# Side-chain swaps in a minibinder against a restriction endonuclease

The target was a restriction endonuclease from Alphaproteobacteria, or possibly one domain of it. The site comprised its N-terminal loop, a nearby helix rich in alanine and leucine, and the residues just beyond.

Target sequence: MPDFLPDVPVDALLAALLAAPGNEVKTGKFDSPESSSALAINAFGWFLNRPDLFPMLPGGMGQVREVRVEAEMRFPWDGGKHPFMDAVLVTDRYLIGVESKRYEPFRPLKTNKFGENFDRKAWGEKMEGYTRLRRTHANGARRFGCLDDAELVKDAYGLRTQAHQLRLRPVLLYLYAEPTAWANGKPVDPAKIAAHRADVALFSESVAGDEVEFVPMDWGQMLAMWGRGKMALADHAGRVAQRFGPL

Starting binder, 63 residues: SDFLYRQLKKDEKAAEIFLKLIDEFKKTGDLEAMKRKTRETGLSPDSIQAILKFVELFAEFRR

In silico complex, binder last:
Amino acid sequence: MPDFLPDVPVDALLAALLAAPGNEVKTGKFDSPESSSALAINAFGWFLNRPDLFPMLPGGMGQVREVRVEAEMRFPWDGGKHPFMDAVLVTDRYLIGVESKRYEPFRPLKTNKFGENFDRKAWGEKMEGYTRLRRTHANGARRFGCLDDAELVKDAYGLRTQAHQLRLRPVLLYLYAEPTAWANGKPVDPAKIAAHRADVALFSESVAGDEVEFVPMDWGQMLAMWGRGKMALADHAGRVAQRFGPL
Amino acid sequence: SDFLYRQLKKDEKAAEIFLKLIDEFKKTGDLEAMKRKTRETGLSPDSIQAILKFVELFAEFRR
């Protein structure tokens, strides 16, 4: 059985993991020392019963009133695979999907293709940046060496679809770690850290002004924000940093 | 709450059977069949009750 941090709603988090695609519980991947799912579900899962303790998000997004984990953001069609956000934060006006990355940007990117349904849908003029990125990726250009551009475009399309149904403004919060070392203590290549930062800037520029707002943030910034919260939240941030560091 | 989690940490056989039941439910979508199979497992009453309570929570997450 997977291992969880103190004061998280374990049965609810286990239900979310088991309902999501994949076999992280069955395979033991969740307990891997480099698991990105373990980081995200423990960090954000703490808020499932305490959404009001989530600090006010910058950019006027408002008070978080609901937190979900392993949340499906379905495309506007049946069948196939649909994105699962590591977390979703809901405010009065915003649907904020969190895509959390830990060591993934510093590993080789996996192939991630777009099926025919993405071409059959008119995503609208307010998604032109994301659609241009999709078409560039589908044509075989490799503009991003560390950042998974196809995954982020799919996340944005799912969030846009769900936000329209909910009459909320969609936000893609790209939450990434910059670990100094792998779990075995070997250093992470600083050139890959720098390359990933350049990829984040390029992605941000490419989708600027689109209706799905792309908000990059590192885990250090997120945990610092939580550390300035109430004592229980600051204690939680400390436990996340200790269990899952370096971030 | 962590009632199921604690029960399954005590009972590895129950944990194995539970994971098989979840896999079957994900394939069939048949909640009532999952409940029936859980009662027929021969597990302890505490393990059966823990799994049945979890099934309701799990069904909520799939909605």

Every structure and binding outcome described here was computed rather than measured. Each variant was made from the best design so far, and its swaps were carried forward only where stated.

## Helix 1 and the target's N-terminus

The first variant swapped L to F at position 8, where the leucine lay against target M1. The predicted interaction suffered, and the binder could not be placed with confidence. The ring may have been too bulky for this spot.

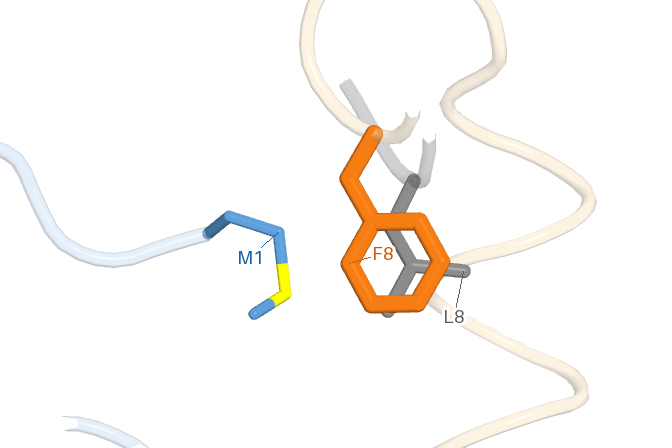
L to F at position 8 beside target M1, with the old side chain gray, the new one orange and target residues blue. Dashes in these pictures mark polar contacts in a single prediction; a bond that most other predictions lack is treated as absent in the text.

Next came Y to L at position 5. The tyrosine touched target M1, P2, F4 and V10 and hydrogen-bonded to the P2 backbone. The binder ended up binding better in the prediction, and the swap was kept. Leucine retained target M1, F4 and V10, and binder K9 gained a salt bridge to target D3, although several backbone hydrogen bonds to target D11 disappeared. This trade did not clearly explain the gain.

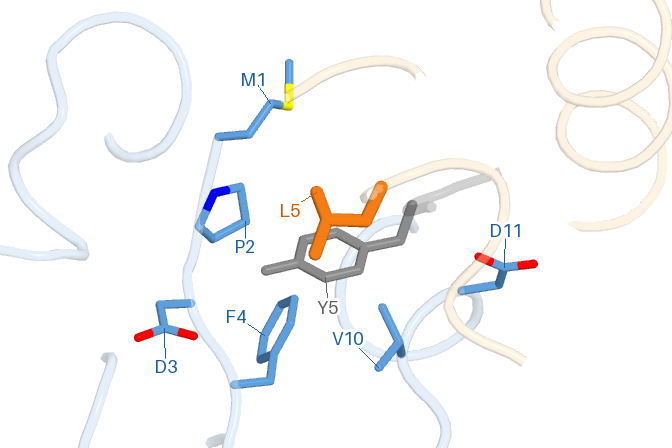
Y to L at position 5, with target M1, P2, D3, F4, V10 and D11.

L to I at position 4 was paired with K to A at position 9. The leucine grazed target D11 and L14, while the lysine touched target M1, hydrogen-bonded to the P2 backbone and paired with D3. The computed verdict was unfavorable, and no reliable placement emerged. Losing the lysine's polar contacts was a plausible cause, but neither swap was tested alone.

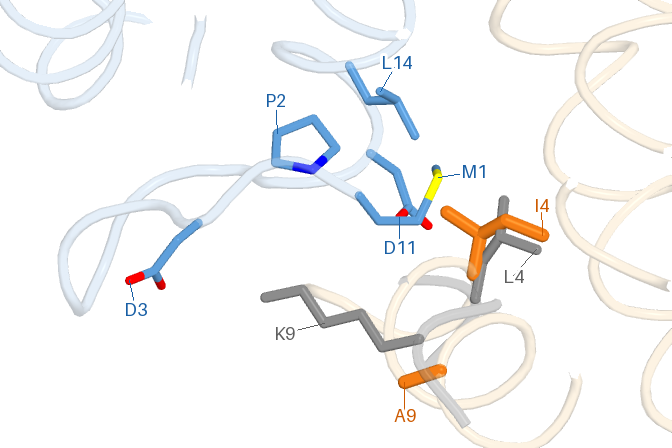
L to I at position 4 and K to A at position 9, with target M1, P2, D3, D11 and L14.

## The nonpolar surface from target M1 to A19

Another variant combined L to H at position 19 with F to S at position 58. The leucine touched target M1, and the phenylalanine covered target A15, L18 and A19. Relative to the best design so far, the pair was predicted to be highly detrimental, and the binder's position became uncertain. Both swaps made nonpolar contacts polar, so either could have been responsible.

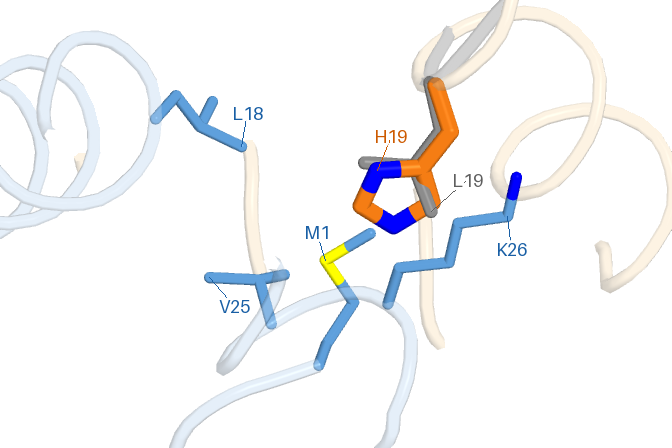
L to H at position 19, laid onto the earlier design's pose, with target M1, L18, V25 and K26.

F to E at position 3 came with A to F at position 15. The phenylalanine had no consistent contact, and the alanine only brushed target M1. The modelled interaction benefited, and both swaps were kept. Binder F15 rested on target M1 and P2, while binder E3 grazed target D11. Binder S1 regained its backbone bond to target D11, and binder K9 lost its salt bridge. The larger side chain at position 15 may have filled a gap, though the credit could not be divided.

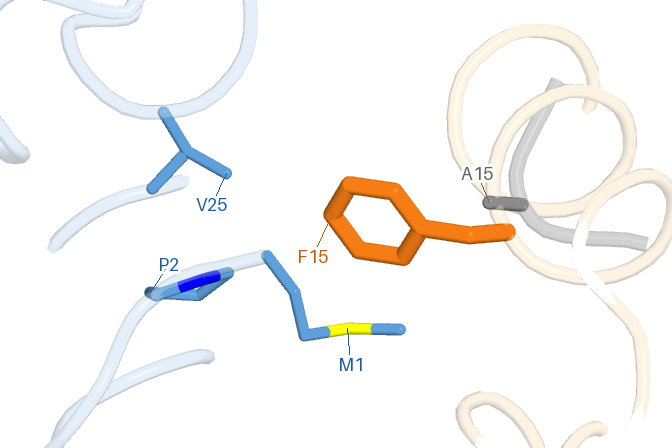
A to F at position 15, with target M1, P2 and V25.

F to L at position 18 replaced a ring that touched target L14 and L18. The binder was predicted to bind about as well as before. The new leucine scarcely reached target L18, but the binder's first residues gained backbone hydrogen bonds to target V10 and D11, perhaps offsetting the lost packing.

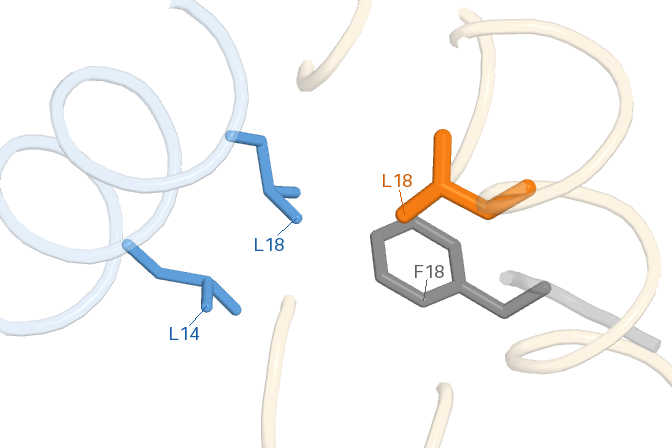
F to L at position 18, with target L14 and L18.

F to E at position 58 changed the residue covering target A15, L18 and A19. The prediction judged it strongly detrimental and gave no dependable arrangement of the complex. Burying a carboxylate against nonpolar side chains was probably costly.

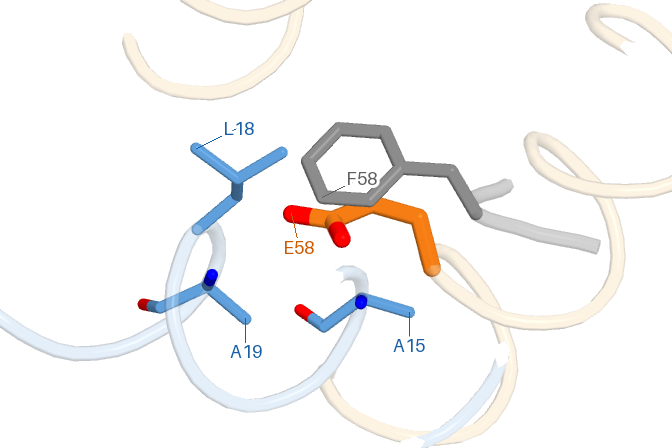
F to E at position 58, with target A15, L18 and A19.

F to I at position 15 replaced the ring on target M1 and P2. This swap was expected to weaken binding relative to the best design so far. Isoleucine kept target M1 but lost P2, suggesting that the ring's reach mattered.

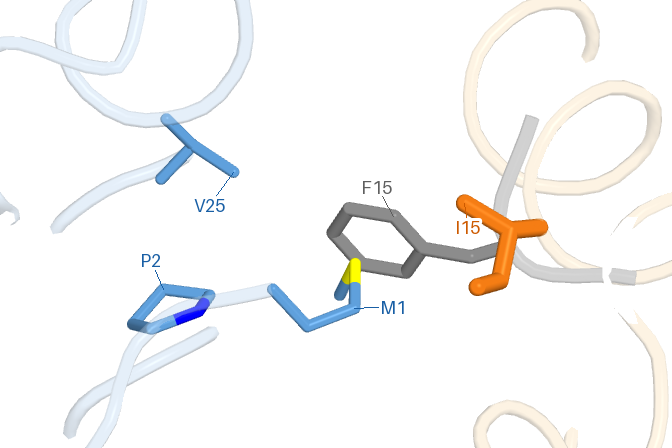
F to I at position 15, with target M1, P2 and V25.

## Helices 1 and 4 of the binder

In the swap of K to R at position 9, the outgoing lysine lay against target M1. The predicted interaction was essentially unaffected. Arginine made the same contact, consistent with one long, positively charged side chain standing in for another.

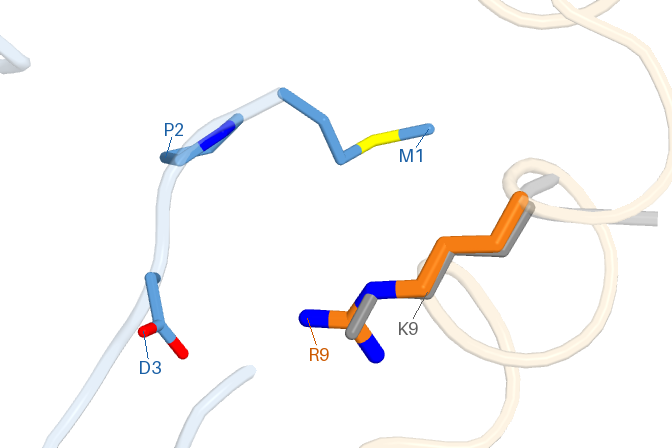
K to R at position 9, with target M1, P2 and D3.

L to A at position 8 was combined with L to I at position 57. The first leucine by then only skimmed target M1, and the second rested on target D11. Computed binding ended up about where it had been. The alanine touched target M1 and the isoleucine kept D11, so neither contact appeared to require leucine.

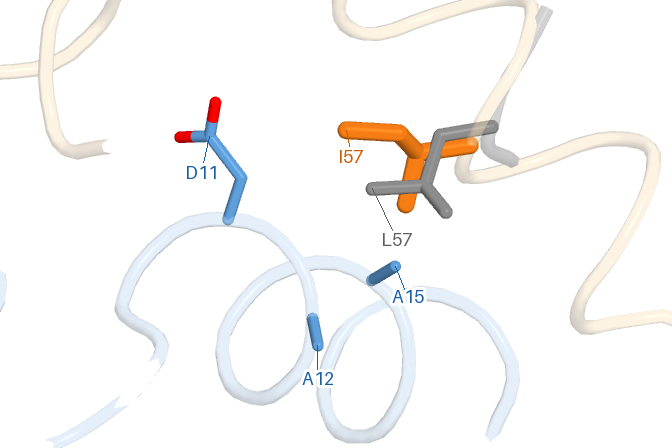
L to I at position 57, with target D11, A12 and A15.

F to Y at position 54 added a hydroxyl to a ring contacting target D11, L14, A15 and L18. The modelled effect was detrimental. Tyrosine hydrogen-bonded to the backbone of target D11 and A15 but lost L18. The new bonds may not have repaid the cost of removing the hydroxyl from water.

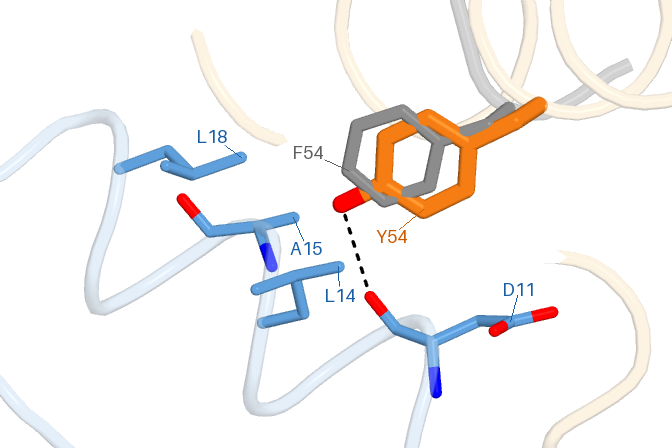
F to Y at position 54, with target D11, L14, A15 and L18.

F to V at position 58 again replaced the ring over target A15, L18 and A19. Against the best design so far, it was predicted to be highly beneficial, and it was kept. Valine touched only target A15 and A19, while binder E3 and L4 gained backbone hydrogen bonds to target D11. A smaller nonpolar side chain probably let the binder sit better against the target helix.

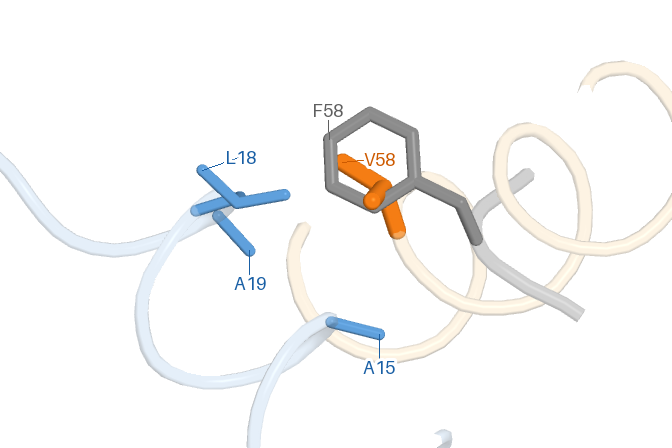
F to V at position 58, with target A15, L18 and A19.

## The target's loop around P2

K to L at position 9 altered a side chain that still touched target M1. The predicted interaction suffered greatly. The binder shifted, with the leucine meeting target P2 and F4. Binder S1, E3 and L4 lost their backbone bonds to target D11, and binder D2 approached that like-charged residue. Leucine may have drawn helix 1 toward a less favorable nonpolar patch.

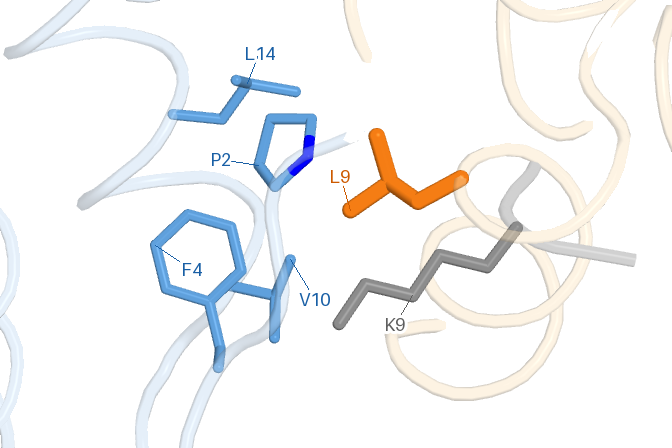
K to L at position 9, with the old binder laid onto the new pose beside target P2, F4, V10 and L14.

L to Y at position 5 restored the starting residue. The leucine touched target V10 and L14, and its backbone bonded to target D11. The binder came out binding better in the model, and the swap was kept. Tyrosine preserved those contacts, added target M1 and P2, and hydrogen-bonded to the P2 backbone. Binder F15 also reached target V25. Since leucine had been favored earlier, the preference presumably depended on the intervening swaps.

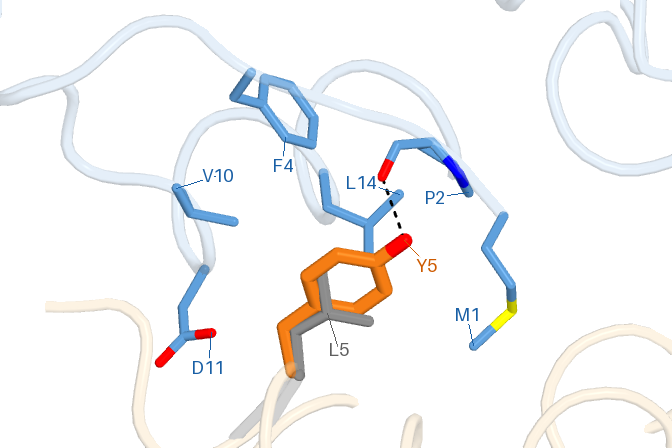
L to Y at position 5, with target M1, P2, F4, V10, D11 and L14.

## The surface around target L18

L to I at position 19 reshaped a side chain touching target L18, V25 and K26. The computed verdict was neutral. Isoleucine lost target V25 but kept the other two, which apparently sufficed.

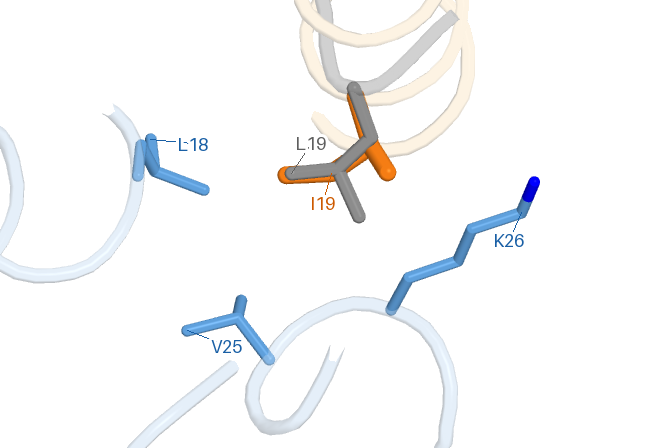
L to I at position 19, with target L18, V25 and K26.

V to I at position 58 lengthened the residue on target A15 and A19. Relative to the best design so far, this was predicted to make little difference. Isoleucine also reached target L18, but binder I22 lost that contact and binder F61 lost target A12, so the changes may have cancelled.

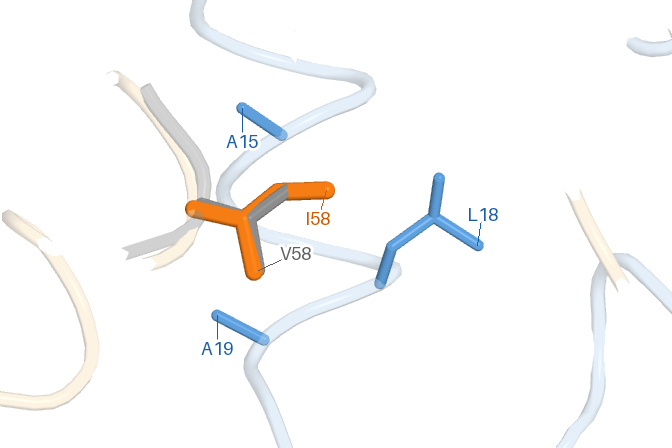
V to I at position 58, with target A15, L18 and A19.

## The whole interface

The best design overall was the variant that restored tyrosine at position 5. It differed from the start by F to E at position 3, A to F at position 15 and F to V at position 58. Its predicted binding was far better than the start's, and its interface was modelled with confidence.

Final binder: SDELYRQLKKDEKAFEIFLKLIDEFKKTGDLEAMKRKTRETGLSPDSIQAILKFVELVAEFRR

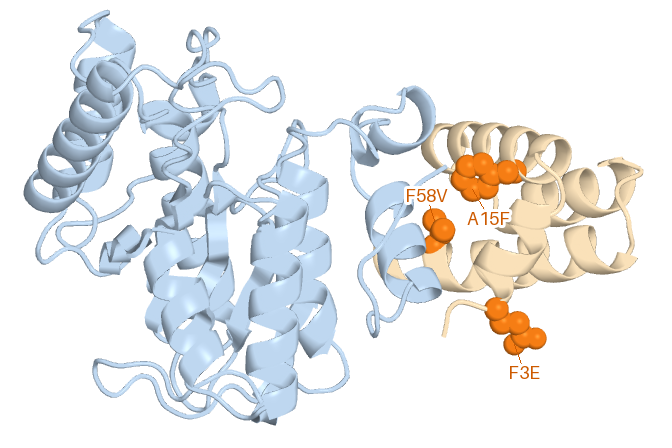
The final complex, with the target pale blue, the binder pale orange and side chains that differ from the start as orange spheres.

At the target's N-terminus, the predictions favored aromatic reach toward M1 and P2: phenylalanine at binder position 15 and, once the other swaps were present, tyrosine at position 5. They also favored lysine or arginine at position 9. In the best model, the backbone of the binder's first residues hydrogen-bonded to target D11. At the other edge, binder D23 paired with target K26, and binder K26 bonded to the target backbone, although neither was varied.

Along the target helix, the predictions favored nonpolar side chains of suitable size, above all valine or isoleucine at binder position 58, with phenylalanine at 54. Positions 18, 19 and 57 tolerated conservative nonpolar swaps. The choices they disfavored were a negative charge or a large ring at 58, a hydroxyl on the ring at 54, added bulk at 8, a shorter side chain at 15 and leucine at 9.